The starting design is a 118-residue nanobody, modelled against a 4'-phosphopantetheinyl transferase from Azospirillaceae with all three CDR loops and part of its framework in contact.

Target sequence: MPLLRTLPLALLDEAAYGRLWGLLDGAEQARALRFVFERNRREYVAAHGLARLWLGRLLDRSPAALTFAPVTPQGKPGLVDGPADLDFNLSHTDGLVACAVTWAPGTRVGVDVEVADRAVGADVATAMFAAEELAWLDSRPAGRGGRDVIAFWTLKEAYIKALGQGLSLPTDSFAILPDTLALVRHGGSLPAGQACRLWARDLPSGHKAALALLAPEDQALADLRVGEGLADLW

Starting design: ELQLVESGGGLVQAGGSLTVSCAASGFTFSIYYMGWSRQAPGKERELVAYITNRGIPYYEDTVKGRFTISRDNAKNTLYLQMNSLKPEDTAMYYCARSEGRSYYFAYWGQGTQVTVSG

Structure prediction before any mutation:
Amino acid sequence: MPLLRTLPLALLDEAAYGRLWGLLDGAEQARALRFVFERNRREYVAAHGLARLWLGRLLDRSPAALTFAPVTPQGKPGLVDGPADLDFNLSHTDGLVACAVTWAPGTRVGVDVEVADRAVGADVATAMFAAEELAWLDSRPAGRGGRDVIAFWTLKEAYIKALGQGLSLPTDSFAILPDTLALVRHGGSLPAGQACRLWARDLPSGHKAALALLAPEDQALADLRVGEGLADLW
Amino acid sequence: ELQLVESGGGLVQAGGSLTVSCAASGFTFSIYYMGWSRQAPGKERELVAYITNRGIPYYEDTVKGRFTISRDNAKNTLYLQMNSLKPEDTAMYYCARSEGRSYYFAYWGQGTQVTVSG
Repeated sequence: MPLLRTLPLALLDEAAYGRLWGLLDGAEQARALRFVFERNRREYVAAHGLARLWLGRLLDRSPAALTFAPVTPQGKPGLVDGPADLDFNLSHTDGLVACAVTWAPGTRVGVDVEVADRAVGADVATAMFAAEELAWLDSRPAGRGGRDVIAFWTLKEAYIKALGQGLSLPTDSFAILPDTLALVRHGGSLPAGQACRLWARDLPSGHKAALALLAPEDQALADLRVGEGLADLW
Repeated sequence: ELQLVESGGGLVQAGGSLTVSCAASGFTFSIYYMGWSRQAPGKERELVAYITNRGIPYYEDTVKGRFTISRDNAKNTLYLQMNSLKPEDTAMYYCARSEGRSYYFAYWGQGTQVTVSG
């Protein structure tokens, strides 16, 4: 069952921030203190604090006692001593952090969030997208800013993260259409016997969120459940 | 450990040119988007330019045509060539690395000061 939790930084007061800070281990705190800019430090603390708090509730374990380590060569974090059928993924951007979780056999999850109307240069988009995606973009009305590009970007990143391939998967080797949420060509990237489900959400905070779930082809899946904030997690 | 070390800042007269550079270490440089941001006194930090892992640049309108971003993946070095400098370009210039393949630049160097007198 795929779950998404978002935390807009505008909703994170100093008391809640301090509580999240207190959940971090020494390595996380040391990493946080190396950020040059306060805003980026707060986003890091919020993302990792959210993950600890929420996974702790799901697992009925102390958030501070959870241990994370990379589970892929590309550095995707995973739980040490967590259930084998649980996967999670983090994303954060200007003003928002998000955590996605799946807890079912053979499933993996990726999440990506971004400012919904961020402008992206045409040359960058042309280099990044597959032919099917560029054709779809060419069909769009003028004056939408970066919205259509960001819709692609977040879905493509969520898919890459769910695969655990990191930066080794060329972004133009597979194709996703945002209006249908369809992986229309996987280019061999999707493991045999698996299917990909995609979701996209326009968040009240002005962000786009995308989630990709990889699951066995024959597995019945519940729809995505989305939560916001920390109030029900303490 | 990820490190971004900027150099090449200094004082330059209006209309002049300057190149700033960033030495990167502790990660696989060639696969990340890299960028330059600046912060002038009393102003918010603004992204000036970025360059994708495939070498495709993007520029803010205020610097387009005057600034050139480039990368040398063999030397793990990012560059910003600044021409036709104006007093408004006076700022601390920061090297940045993206979070994954996103336009979110979370990882920053300590900056190098560029001052345009004029």

Numbering is sequential along each chain, not by an antibody scheme. In CDR3, Arg101 forms a salt bridge with target Glu157, while Tyr103 and Tyr104 lie against separate patches. CDR2 gathers around target Val124, CDR1 reaches target Leu167, and the framework leans on target Phe37. Every structure and outcome here comes from computation, not from an assay.

The first variant is I56L/Y104L. Binder Ile56 rests on target Asp123, Val124 and Ala127, while binder Tyr104 hydrogen-bonds to target Glu43 and lies along His92, Thr93 and Asp94. The variant is predicted to bind less tightly than the start, which remains the current lead. The nanobody docks differently, with Leu56 on target Val120 and Trp153, and Leu104 among target Phe35, Asn40, Glu43, Tyr44 and His92. Losing the tyrosine's hydrogen bond may contribute, but the edits cannot be separated.

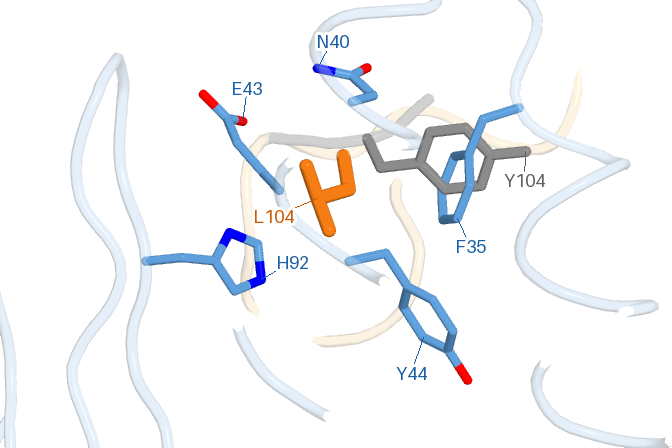
Y104L near target Phe35, Glu43 and His92, with the old binder laid onto the new pose (old side chain gray, new orange, target residues blue). Dashes in these pictures mark polar contacts in a single prediction; the discussion ignores those that don't recur across predictions.

I56V/P57F shortens the same CDR2 isoleucine and replaces binder Pro57, which grazes target Val124. In the model, the pair makes the binder far less sticky toward the target. No reliable pose emerges, so contacts cannot explain the loss, though removing a proline could loosen the loop.

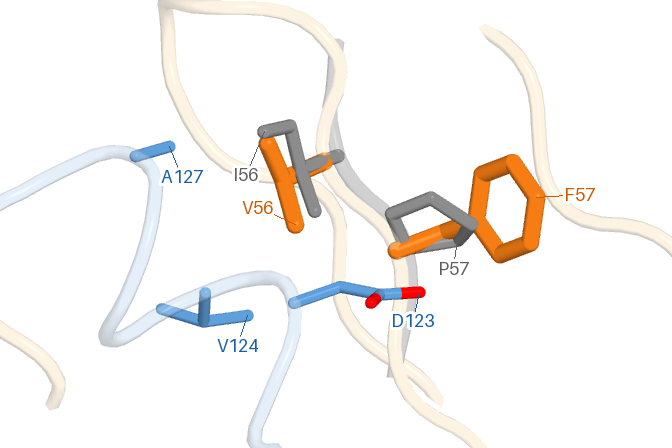
I56V/P57F laid onto the earlier pose, beside target Asp123, Val124 and Ala127.

I31G/E99L changes CDR1's Ile31, which touches target Leu167, and CDR3's Glu99, which touches target His92. Predicted binding is severely impaired. The binder cannot be placed with confidence, and either the lost hydrophobic side chain or the lost charge could be responsible.

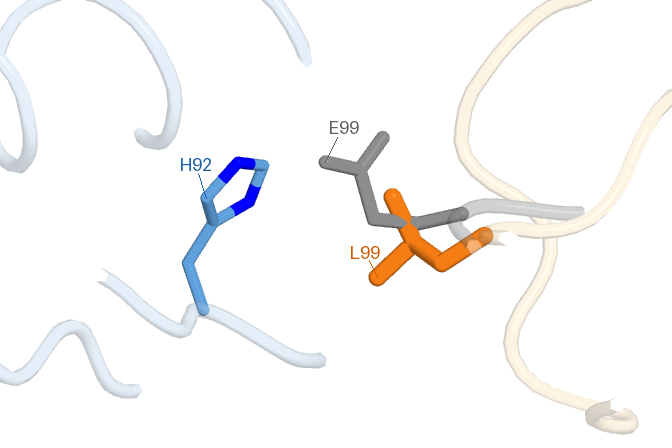
E99L laid onto the earlier pose, beside target His92.

Y33M/Y107E replaces two tyrosines: CDR1's Tyr33 brushes target Met128 and Trp153, and CDR3's Tyr107 lies against target Arg31 and Phe35. Binding after these edits is predicted to improve, and the variant becomes the current lead. Met33 makes no lasting contact, while Glu107 forms a salt bridge with target Arg31. That charge pairing is a plausible reason, although this variant isolates neither edit.

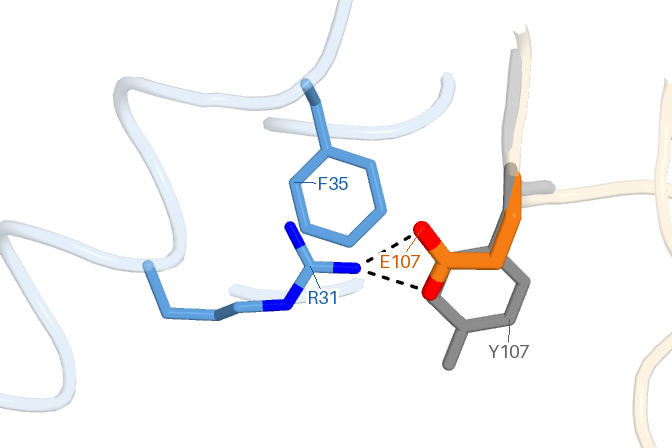
Y107E beside target Arg31 and Phe35.

I31G/Y103R removes the side chain facing target Leu167 and replaces CDR3's Tyr103, which nestles against target Val120, Val124 and Trp153. Per the model, binding moves downward from the current lead. Gly31 only skims target Leu167, and Arg103 turns to hydrogen bonds with target Arg118 and Ala119. Target Trp153 trades packing with binder Arg101 for a backbone hydrogen bond and picks up binder Met33, while binder Ser102 bonds to target Glu114. These additions apparently fail to repay the lost packing.

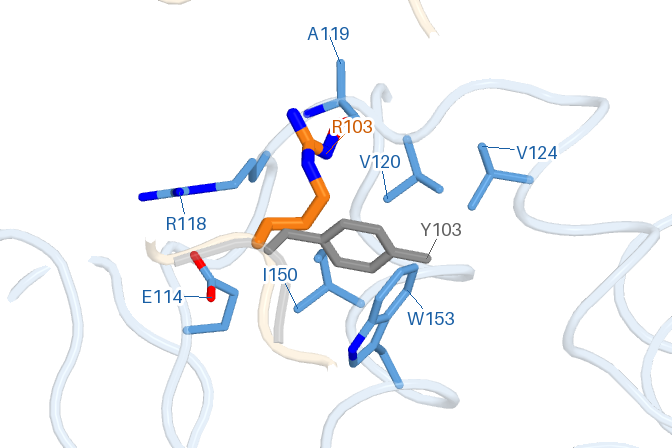
Y103R among target Arg118, Ala119, Val120, Val124 and Trp153.

Y103R/Y104F combines the same arginine with removal of the hydroxyl from binder Tyr104, a residue now hydrogen-bonded to target Asn40 and Glu43. Predicted affinity falls steeply. There is no dependable pose to inspect, but altering adjacent contact residues may unseat CDR3.

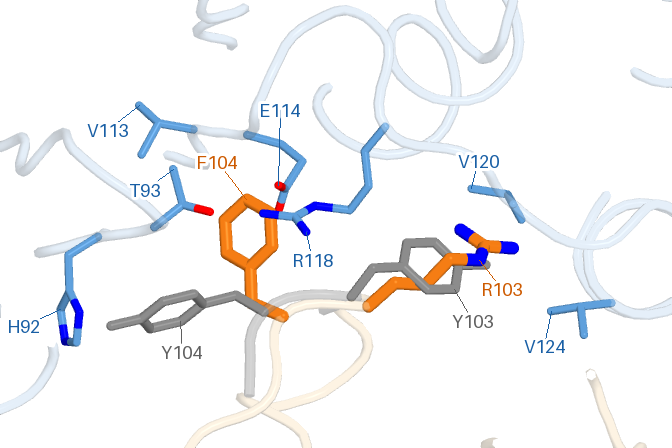
Y103R/Y104F laid onto the earlier pose, near target His92, Thr93, Arg118 and Val120.

Y32I changes CDR1's Tyr32, which has no consistent contact with the target. The variant is predicted to bind more tightly and becomes the current lead, carrying Y33M/Y107E with it. Ile32 only grazes target Leu167, but the framework engages further: Leu2 makes a backbone hydrogen bond to target Arg34, Gln39 meets target Phe37, and Tyr94 reaches target Val36. Contacts with target Ala127 and Asp94 disappear, as does binder Glu107's salt bridge. The benefit therefore looks indirect, perhaps a shift in how the nanobody is seated.

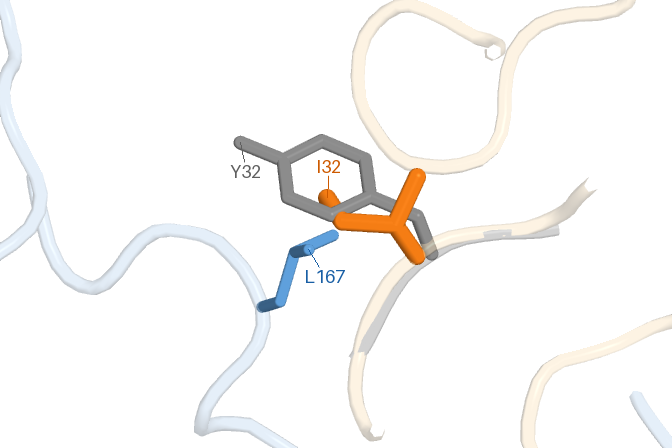
Y32I beside target Leu167.

Y103R now comes alone, replacing a ring that rests on target Arg118, Val120 and Trp153. The edit leaves the modelled binder far less sticky. Arg103 keeps those neighbours and hydrogen-bonds to the backbone of target Ala119, but brings positive charge close to target Arg118. Repulsion and the missing aromatic ring probably outweigh the gains, which include a salt bridge from binder Arg54 to target Asp172.

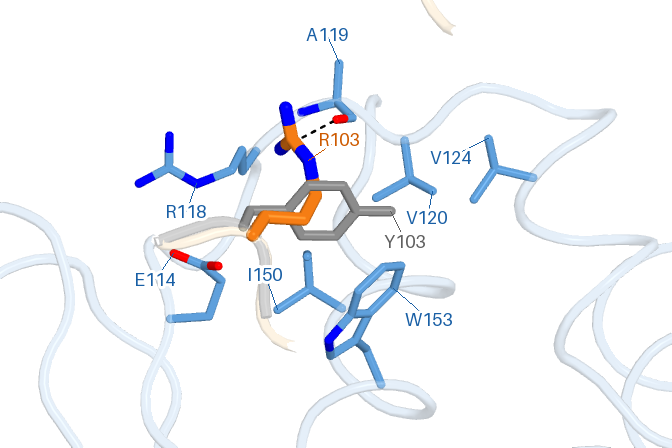
Y103R beside target Arg118, Ala119, Val120 and Trp153.

A106V enlarges CDR3's Ala106, which sits against target Phe35. Computed binding is impaired. Val106 contacts target His92 instead, and binder Glu107 loses a backbone-to-backbone hydrogen bond with target Val36. The branched side chain may keep this stretch from lying close to the target loop.

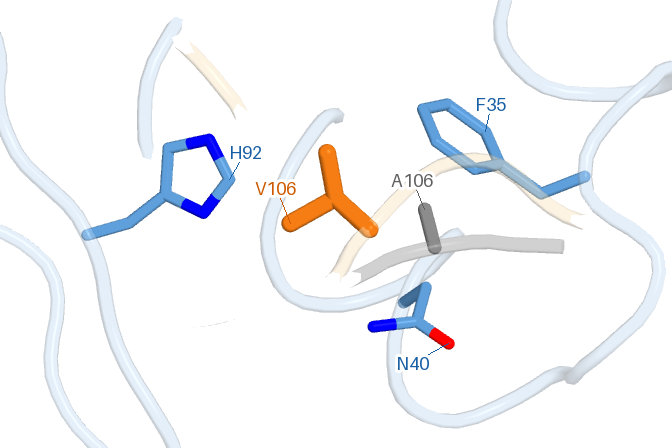
A106V among target Phe35, Asn40 and His92.

I31V/E107Y trims binder Ile31, still on target Leu167, and reverts binder Glu107, which lies along target Val36 and Phe37. Binding after the pair is predicted to be sharply reduced. Val31 keeps its contact, but Tyr107 loses the backbone bond and scarcely reaches target Phe35, while framework contacts with target Arg31, Val36 and Phe37 drop away. This pattern suggests position 107 as the cause without proving it.

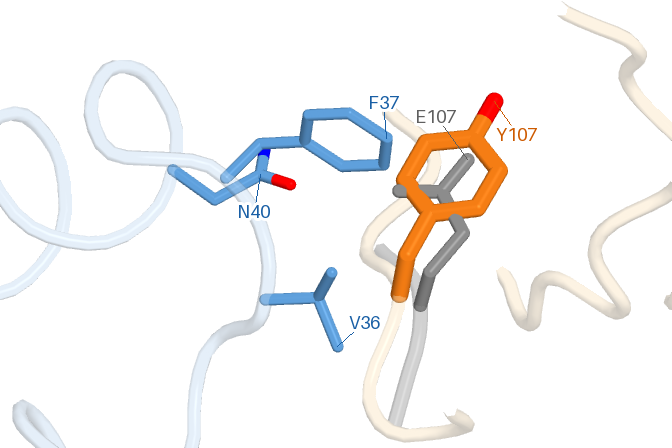
E107Y near target Val36, Phe37 and Asn40.

T52P replaces CDR2's Thr52, which touches target Val124. Per the model, binding moves far downward. No trustworthy pose results, so the cause is uncertain; proline restricts the backbone and lacks an amide hydrogen, which could distort CDR2.

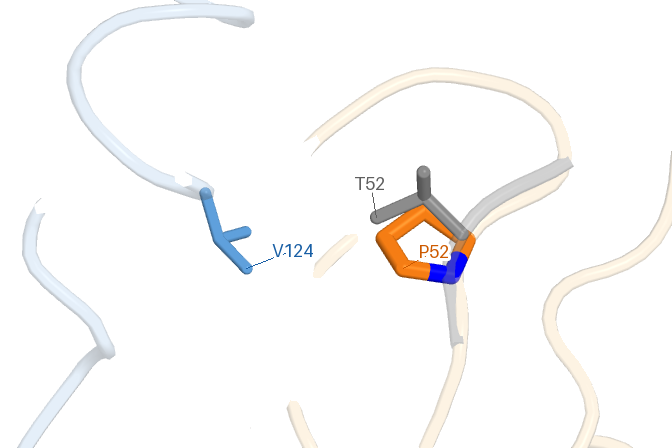
T52P laid onto the earlier pose, beside target Val124.

R54K modifies CDR2 at Arg54, which only brushes target Ala127. Predicted affinity holds about steady, and the current lead is retained. Lys54 has no persistent target contact, as might be expected of a charge-preserving swap at the interface's edge.

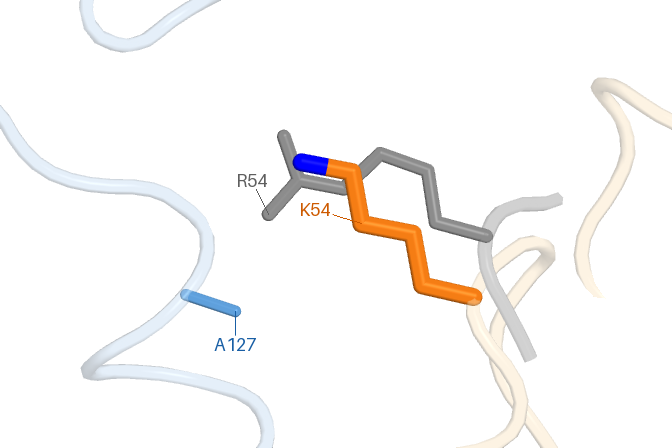
R54K beside target Ala127.

Y104E puts an acid in place of binder Tyr104, which hydrogen-bonds to target Asn40 and Glu43 and rests on His92 and Thr93. The variant is predicted to bind far less tightly than the current lead. Its contacts cannot be read reliably, but losing the ring and placing negative charge near target Glu43 are both plausible costs.

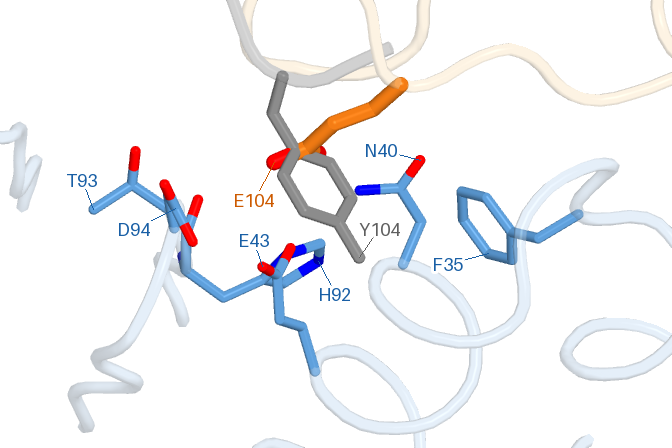
Y104E with target Asn40, Glu43, His92 and Thr93.

Y104F takes only the hydroxyl from that same tyrosine. The modelled binder becomes less sticky toward the target. Phe104 still fits against target Asn40, Glu43, His92 and Thr93, but the hydrogen bonds are gone, suggesting that the hydroxyl contributes something the ring cannot.

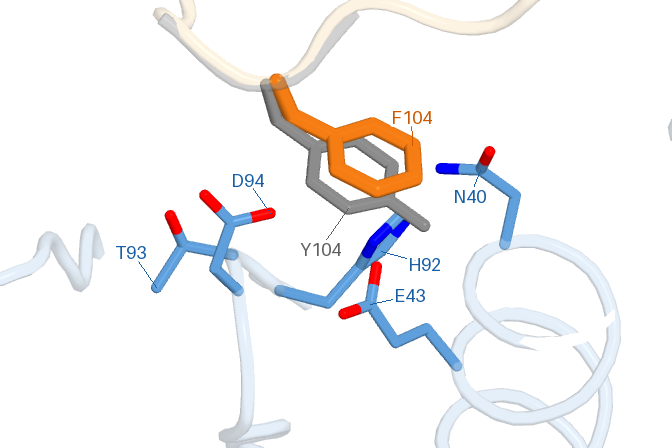
Y104F with target Asn40, Glu43, His92 and Thr93.

E107Y alone replaces the binder glutamate lying along target Val36 and Phe37. Predicted binding is severely impaired. Tyr107 moves onto target Phe35 and loses the backbone bond to target Val36. The framework contacts gained with Y32I vanish too, despite some new packing elsewhere. Because the current lead has no salt bridge at this position, glutamate's advantage here probably lies in the seating it allows.

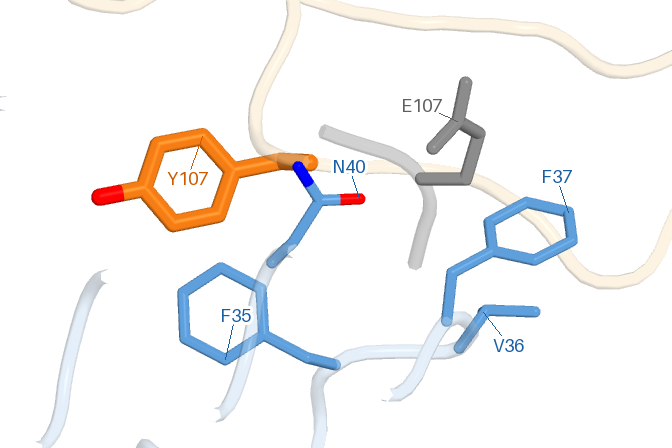
E107Y among target Phe35, Val36, Phe37 and Asn40.

The best design overall is Y32I/Y33M/Y107E, predicted to bind far better than the start, with a confidently modelled interface.

Final design: ELQLVESGGGLVQAGGSLTVSCAASGFTFSIIMMGWSRQAPGKERELVAYITNRGIPYYEDTVKGRFTISRDNAKNTLYLQMNSLKPEDTAMYYCARSEGRSYYFAEWGQGTQVTVSG

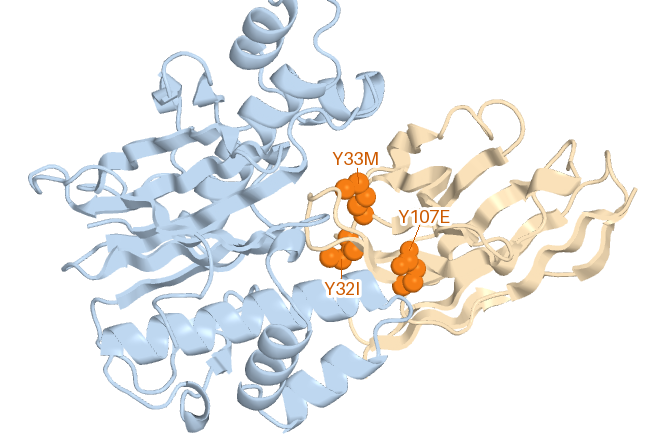
The whole final complex, with the target pale blue, the binder pale orange and the Y32I/Y33M/Y107E side chains as orange spheres.

The predictions favor a binder anchored through CDR3. Position 103 prefers tyrosine to arginine against target Arg118, Val120 and Trp153. Position 104 wants both ring and hydroxyl, to lie on target His92 and bond with Asn40 and Glu43. A small Ala106 and Glu107 suit the target loop from Phe35 to Phe37, with the framework packing alongside. Binder Arg101 pairs with target Glu157, though no variant tests it.

Outside CDR3, the predictions favor isoleucine over tyrosine at binder position 32, while Met33's own contribution is unresolved. They support keeping Ile31 on target Leu167, and Thr52 and Ile56 on target Val124, although both isoleucines change only in paired edits. Binder position 54 tolerates lysine. The substitutions they disfavor are proline at 52, arginine at 103, an acid or a missing hydroxyl at 104, valine's extra bulk at 106 and tyrosine at 107.